User: I want to learn what makes a binder better against one target, the DUF5675 domain-containing protein. The sequence may be just one domain of it.
Target: MIRDEIHSGCILSTLTVKGATFQILERPWLDNRPKVSCIPAGVYEATFLERSSSGKYKNVYWLQDVPDRTGILIHNGNIVTHTQGCLLIGDRRGWLSGKPAVLNSRSALHVFTELLNREPLRLTIQGEH
The binder is a nanobody of 118 residues, numbered straight along the chain.
Starting binder: QVQLQESGGGLVQAGGSLRLSCAGSGRTFSIKTVAWFRQAPGKEREFVSSIGLSSGRTVYRDSVKGRFTIARDNAANAVYLQMNSLKPEDTAVYYCAADVAYDPDDYWGQGTQVTVSS

Folding the sequences together gives this model.
């Protein structure tokens, strides 16, 4: 995953896995502050999660061992207000209500999880810390 | 599960001090990070401070840096926010939140009111 489009209000990234390309939207870097910052660049293991305890998140990927963070997911969403530090997945970049966005997020998440066969993955995040 | 309860809010004059406490119960050994947020009427909830319970690393919102101190009391299974040199703009409901190792969901307290009069 390469952070390649930096805005004051969000980060857009290209994610390549098994020859397929996805787009990622994150919050800006704010010193790894819980719920408002993107996570540090680095290498993360991620596991498939069928359901969180509350049921709020279903069929998502969960990043492990994030420095001073938990609950960092790859899940559906379009714009920065849809995340507290998670990775929002889409199949293309665009604009919604004047904000940078990732599009077709639910479909992209489904394609992503099926491409990986719900197996664990190793995510490398490069750029912007 | 984890349950959080804030305490220590109240009314104080500008320049005064308050200490907020965030007490955890339940599976508290699984808590990785505690953060304080605040929300004034008609405004969005905003980050105030955080502490990583394993690393000890603290982070502060710029507007409170040097005035507020976050600290852990392991014996009391609690996190404190010492608020000094309080200003009217610090008036808000203060919430603590926890990130836990076993679950991607986050956990929030019910909030405690802080009112700073001029």
């Amino acid at each position: 995953m390469i952070r390649d489009e930096i805005h004051s209000g969000c980060i857009l990234s290209t994610l390549t896995v098994k020859g397929a390309t996805f787009q990622i939207l994150e919050r800006p870097w704010l010193d790894n502050r819980p719920k408002v910052s993107c996570i540090p660049a680095g290498v993360y293991e991620a596991t498939f999660l069928e359901r969180s305890s509350s049921g709020k998140y279903k069929n998502v990927y969960w990043l492990q061992d994030v420095p001073d963070r938990t609950g960092i997911l790859i899940h559906n969403g379009n714009i920065v207000t849809h995340t507290q530090g998670c990775l929002l997945i889409g199949d293309r970049r665009g604009w919604l209500s004047g904000k940078p966005a990732v599009l077709n997020s639910r479909s992209a998440l489904h394609v992503f999880t099926e491409l990986l066969n719900r197996e664990p993955l190793r995510l490398t995040i490069q750029g912007e810390h | 599960q984890v349950q959080l309860q804030e305490s220590g809010g109240g009314l104080v004059q500008a320049g005064g001090s308050l200490r907020l406490s965030c007490a955890g119960s339940g599976r508290t050994f699984s808590i990785k990070t505690v953060a304080w947020f605040r929300q004034a009427p008609g405004k969005e909830r905003e980050f105030v401070s955080s502490i990583g319970l394993s690393s000890g690393r603290t982070v502060y919102r710029d507007s409170v840096k040097g005035r507020f101190t976050i600290a852990r009391d392991n014996a009391a299974n609690a996190v404190y926010l010492q608020m000094n040199s309080l200003k009217p703009e610090d008036t808000a409901v203060y919430y603590c939140a926890a990130d836990v190792a076993y679950d991607p969901d986050d956990y929030w307290g019910q909030g405690t009111q802080v009112t700073v009069s001029s």
Where does it sit?

Advisor: Mostly on target loops: Asp31 to Val36, Ser52 to Tyr57, Gln64 to Gly71 and Gln84. Strand residues Leu49, Trp62 and Leu73 add a greasy patch. In the starting model, binder CDR1 and CDR2 face Pro34 and Asp68, while CDR3 reaches Lys35, the serine loop and the greasy patch. All of this is computed: the structures are models, and the affinity outcomes are predictions with no laboratory measurement behind them. The parent is the best design so far, and a swap joins it only if the variant ranks higher.

User: Start with Asp105Glu in CDR3. What does Asp105 do?

Advisor: Asp105 hydrogen-bonds to target Ser52 and Ser54, including the backbone of Ser54. With glutamate, predicted affinity decreases, so the parent is unchanged. The model no longer places residue 105 with confidence. The charge is the same, so the extra length probably upsets a close fit.

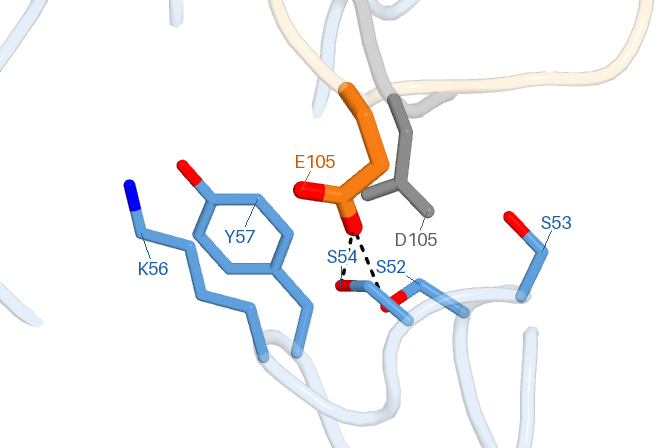
Binder Asp105Glu near target Ser52, Ser53, Ser54, Lys56 and Tyr57, with the old side chain gray, the new one orange and the target blue. These views use one predicted model apiece and draw its polar contacts as dashes; the description keeps to bonds found in a majority of the models.

User: Next, Ser55Ala in CDR2?

Advisor: The parent's Ser55 hydrogen-bonds to target Asp68. The predicted effect of the swap is strongly negative, and serine stays. No trustworthy placement emerges for Ala55. Alanine has no hydroxyl, so it cannot replace that hydrogen bond, which likely matters here.

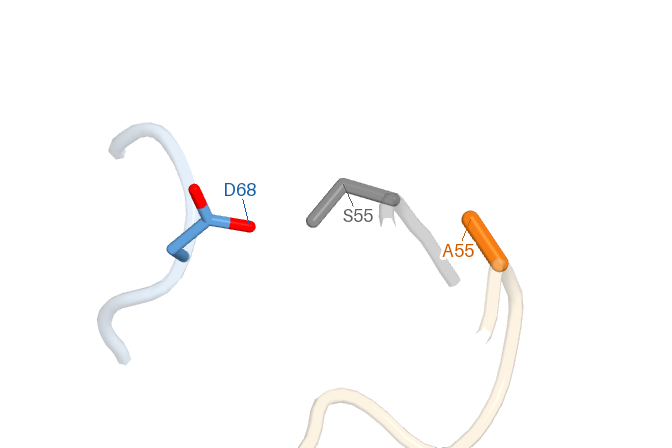
Binder Ser55Ala beside target Asp68.

User: And Asp103Leu in CDR3?

Advisor: Asp103 lies against target Ser53 and hydrogen-bonds to both its side chain and its backbone. Predicted affinity falls sharply with leucine, and the parent keeps Asp103. The new residue has no reliable modelled position. A nonpolar side chain cannot make those hydrogen bonds, a plausible reason for the drop.

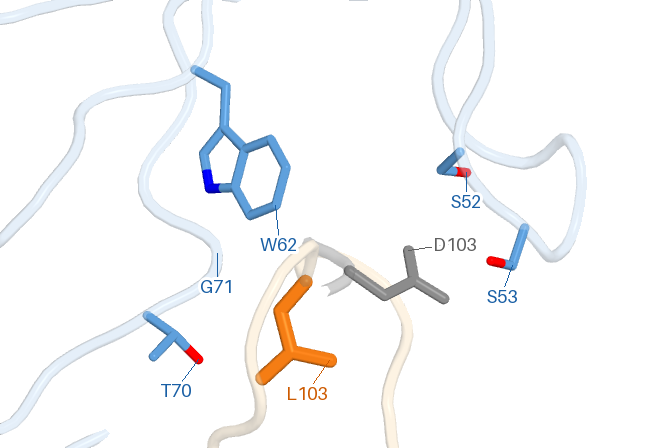
Binder Asp103Leu laid onto the parent's pose, with target Ser52, Ser53, Trp62, Thr70 and Gly71.

User: Now two swaps together, Ala101Tyr and Pro104His, both in CDR3?

Advisor: Ala101 only grazes target Trp62 and Thr70. Pro104 does more, nestling against Leu49, Ser52, Trp62, Gly71 and Leu73. This variant ranks higher than the parent, so both swaps are carried forward. His104 keeps most of the packing, though not Leu73, and adds hydrogen bonds to the side chain and backbone of Ser53. Tyr101 makes only slight contact with Thr70. Elsewhere, binder Arg57 gains a salt bridge with Asp68, and Asp99 a hydrogen bond to the backbone of Thr70. The new polar contacts may help, but this pair alone cannot show which swap deserves credit.

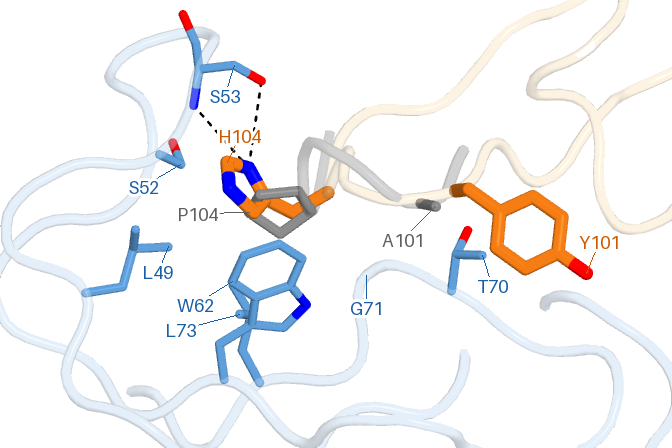
Binder Ala101Tyr and Pro104His near target Leu49, Ser52, Ser53, Trp62, Thr70, Gly71 and Leu73.

User: On that new parent, what about Ala98Asp, at the start of CDR3?

Advisor: Ala98 lightly touches target Lys35. Predicted affinity drops a long way with aspartate, and alanine stays. The model gives Asp98 no dependable placement. A negative charge near a lysine might look attractive, so the contacts don't explain this result.

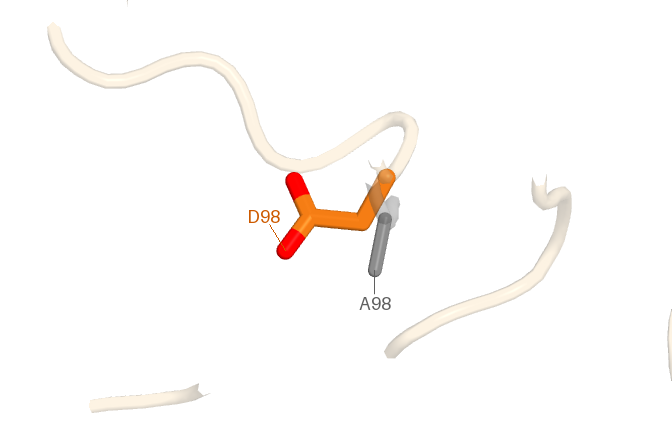
Binder Ala98Asp, with no target residue close enough to be drawn.

User: Another pair: Lys32Arg in CDR1 with Asp105Glu again?

Advisor: In the current parent, Lys32 hydrogen-bonds to the backbone of target Val66 and Arg69 and rests on Asp68 and Thr70. Asp105 hydrogen-bonds to Ser54, side chain and backbone. The pair ranks far lower, and neither swap is kept. Neither new residue is placed with confidence. Both swaps preserve charge, so size and shape may be what matters, but the pair doesn't show how much harm comes from Arg32.

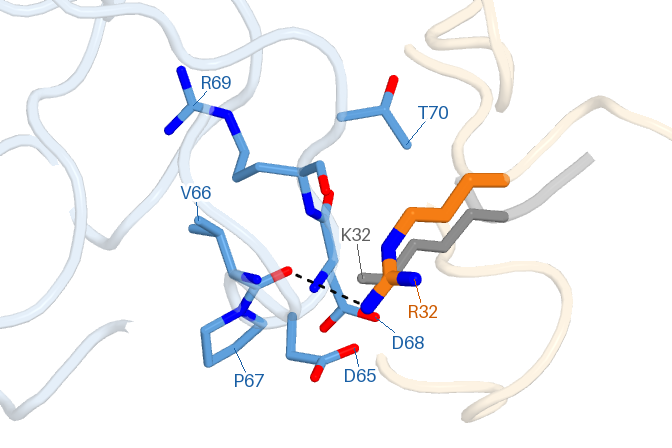
Binder Lys32Arg near target Asp65, Val66, Pro67, Asp68, Arg69 and Thr70.

User: What about Asp106Trp, late in CDR3?

Advisor: Asp106 forms a salt bridge with target Lys35. The predicted effect of tryptophan is strongly negative, leaving the parent as it was. Trp106 has no settled position in the model. Tryptophan is uncharged and cannot form the salt bridge, which probably contributes.

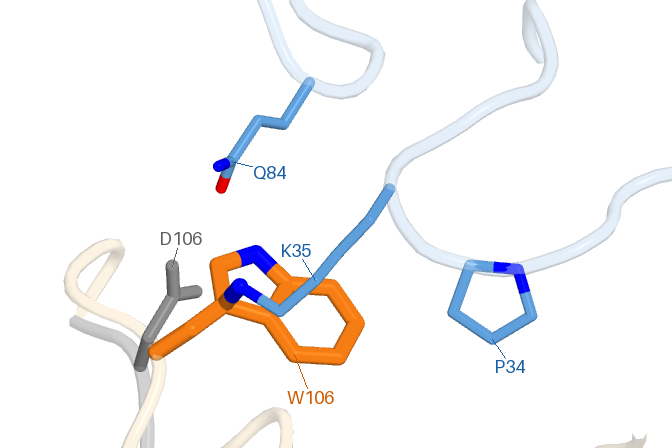
Binder Asp106Trp near target Pro34, Lys35 and Gln84.

User: And Ser50Lys in CDR2?

Advisor: Ser50 sits snugly against target Pro34. Predicted affinity falls steeply with lysine, so serine remains. No convincing position is found for Lys50. Its side chain is much longer than serine's, and this spot may lack room for it.

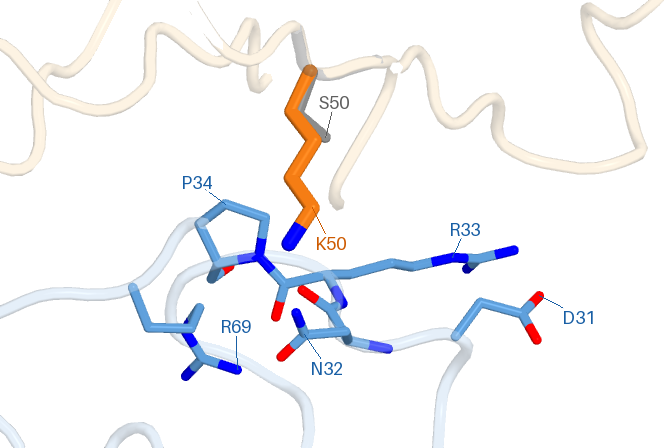
Binder Ser50Lys laid onto the parent's pose, with target Asp31, Asn32, Arg33, Pro34 and Arg69.

User: Then Ala35Glu in CDR1?

Advisor: Binder Ala35 packs against target Pro34, next to target Lys35. With glutamate, predicted affinity increases, and Glu35 joins the parent. It keeps the contact with Pro34 and adds a salt bridge with target Lys35, while binder Asp106 loses its own salt bridge to that lysine. The likely benefit is a negative charge facing a positive one, although one salt bridge has in effect replaced another.

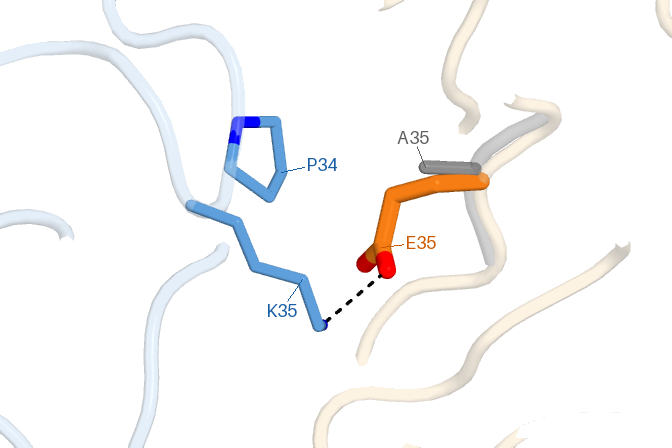
Binder Ala35Glu beside target Pro34 and Lys35.

User: With Glu35 in place, what about Asp105Glu plus Asp106Ala?

Advisor: Asp105 still packs on target Ser54 and hydrogen-bonds to its side chain and backbone. Asp106 now only brushes Lys35 and Gln84. This variant ranks far below the parent, and both aspartates stay. Glu105 keeps the packing and the side-chain hydrogen bond but loses the one to the backbone, and Ala106 still skims Lys35. Those changes look small for so large a predicted drop, and the two swaps can't be separated.

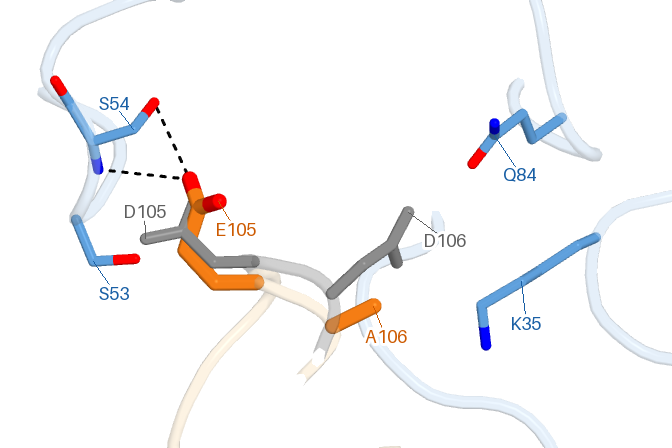
Binder Asp105Glu and Asp106Ala near target Lys35, Ser53, Ser54 and Gln84.

User: Try Tyr101Ala, which puts the original residue back while His104 and Glu35 stay?

Advisor: Tyr101 makes only light contact with target Thr70. Even so, predicted affinity decreases greatly, and the tyrosine is retained. The model cannot place Ala101 reliably. So Tyr101 matters in this parent, though its few contacts don't say why.

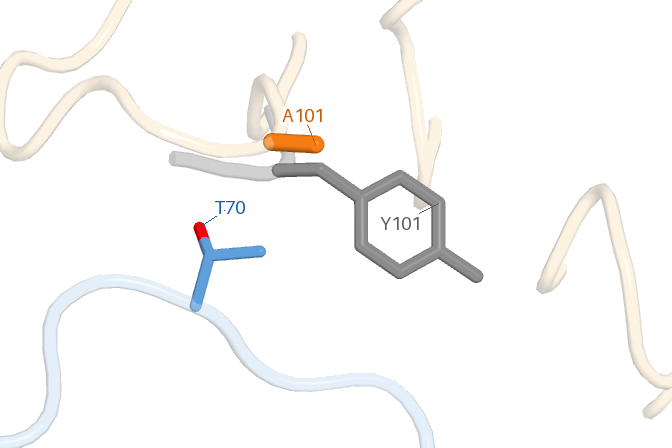
Binder Tyr101Ala beside target Thr70.

User: Back to CDR2: Ser50Asn?

Advisor: Ser50 is still packed on target Pro34. Asparagine's predicted effect is strongly negative, and the parent holds. Asn50 gets no confident position either. Asparagine is uncharged, unlike the lysine tried earlier, but both are larger than serine, so size is the simplest shared explanation.

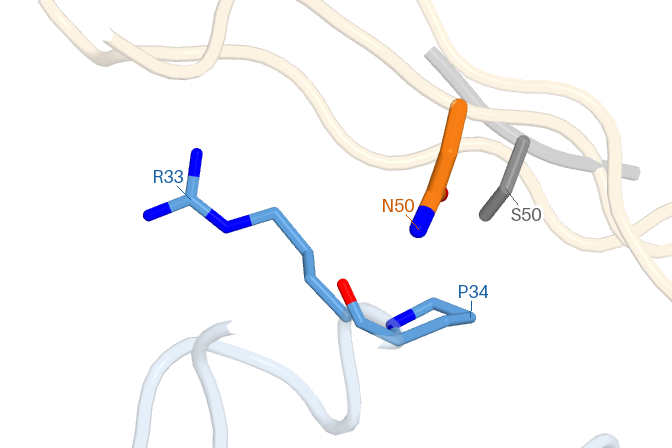
Binder Ser50Asn near target Arg33 and Pro34.

User: And His104Leu in CDR3?

Advisor: In this parent, His104 packs on target Ser52 and Gly71 and hydrogen-bonds to the backbone of Ser53. The leucine variant ranks higher, so Leu104 is carried forward. It gives up the hydrogen bond and packs on Trp62, Gly71 and Leu73. A nonpolar side chain probably suits that greasy patch better than histidine does.

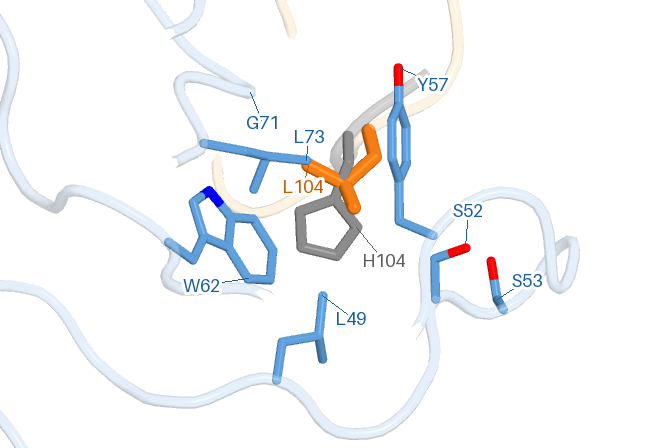
Binder His104Leu near target Leu49, Ser52, Ser53, Tyr57, Trp62, Gly71 and Leu73.

User: Gly52Arg in CDR2?

Advisor: Gly52 just reaches target Asp68. Predicted affinity plunges with arginine, and glycine stays. Arg52 is left without a credible placement. Opposite charges might have paired here, so the bulk of arginine is the likelier problem.

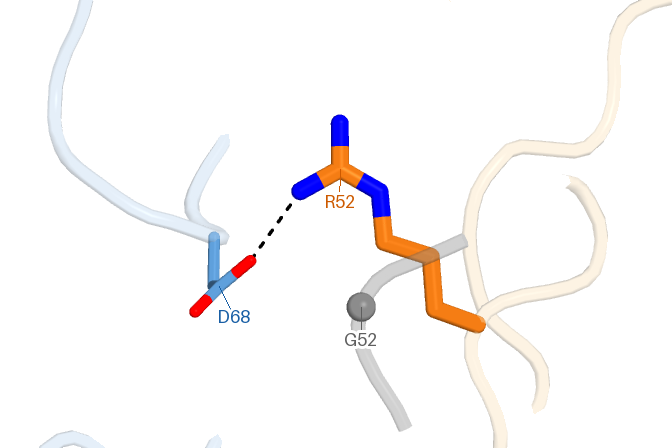
Binder Gly52Arg beside target Asp68.

User: And Thr33Arg in CDR1?

Advisor: The side chain of Thr33 hydrogen-bonds to the backbone of target Asp68. With arginine the variant ranks much lower, and threonine is kept. Arg33 has no position the model supports. Arginine can also hydrogen-bond, so its much greater size may be what costs the fit.

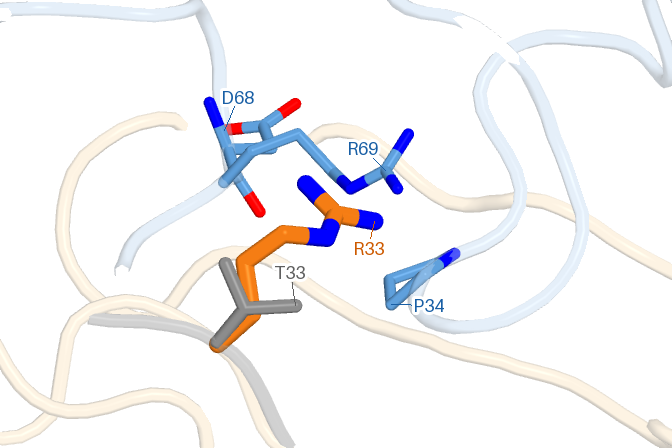
Binder Thr33Arg laid onto the parent's pose, with target Pro34, Asp68 and Arg69.

User: Which design is best overall, then?

Advisor: The parent with Glu35, Tyr101 and Leu104. Its predicted affinity is far higher than the starting design's, though the modelled interface earns only moderate confidence.
Best design: QVQLQESGGGLVQAGGSLRLSCAGSGRTFSIKTVEWFRQAPGKEREFVSSIGLSSGRTVYRDSVKGRFTIARDNAANAVYLQMNSLKPEDTAVYYCAADVYYDLDDYWGQGTQVTVSS

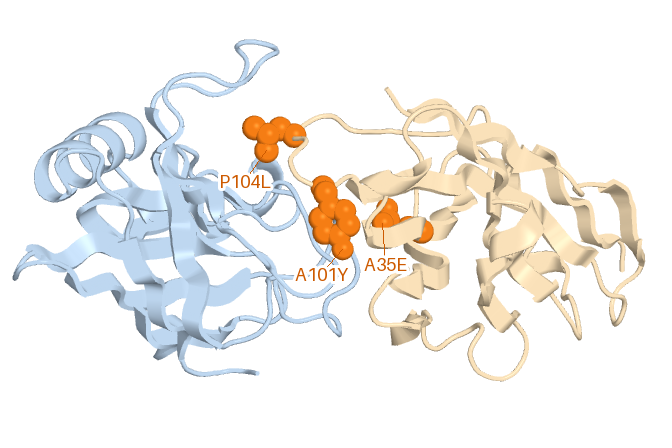
The whole complex, with the target pale blue, the binder pale orange and the changed side chains as orange spheres.

User: So what does this target want from a binder?

Advisor: The predictions favor four things.

First, a negative charge facing target Lys35. Glu35 and Asp99 both form salt bridges with it in the best design. Keep Asp106 too, since both variants that changed it rank far lower, although one also changed Asp105. Charge alone isn't enough: Ala98Asp, near the same lysine, fares badly.

Second, small residues where CDR1 and CDR2 pack closely. Ser50 fits against Pro34, and Gly52, Thr33 and Ser55 lie by Asp68. Avoid larger side chains at 50, 52 and 33, and keep the hydroxyl at 55. Lys32 also makes good contacts there, but arginine was tried only alongside another swap.

Third, short acidic side chains facing the serine loop. Asp103 should not become leucine. Asp105 should not become glutamate, which ranks lower alone and in both pairs.

Fourth, a nonpolar side chain at 104, against Trp62 and Leu73. Leucine outranks histidine there, but was never compared directly with the original proline. Keep Tyr101 beside it, even though its contacts don't reveal its role.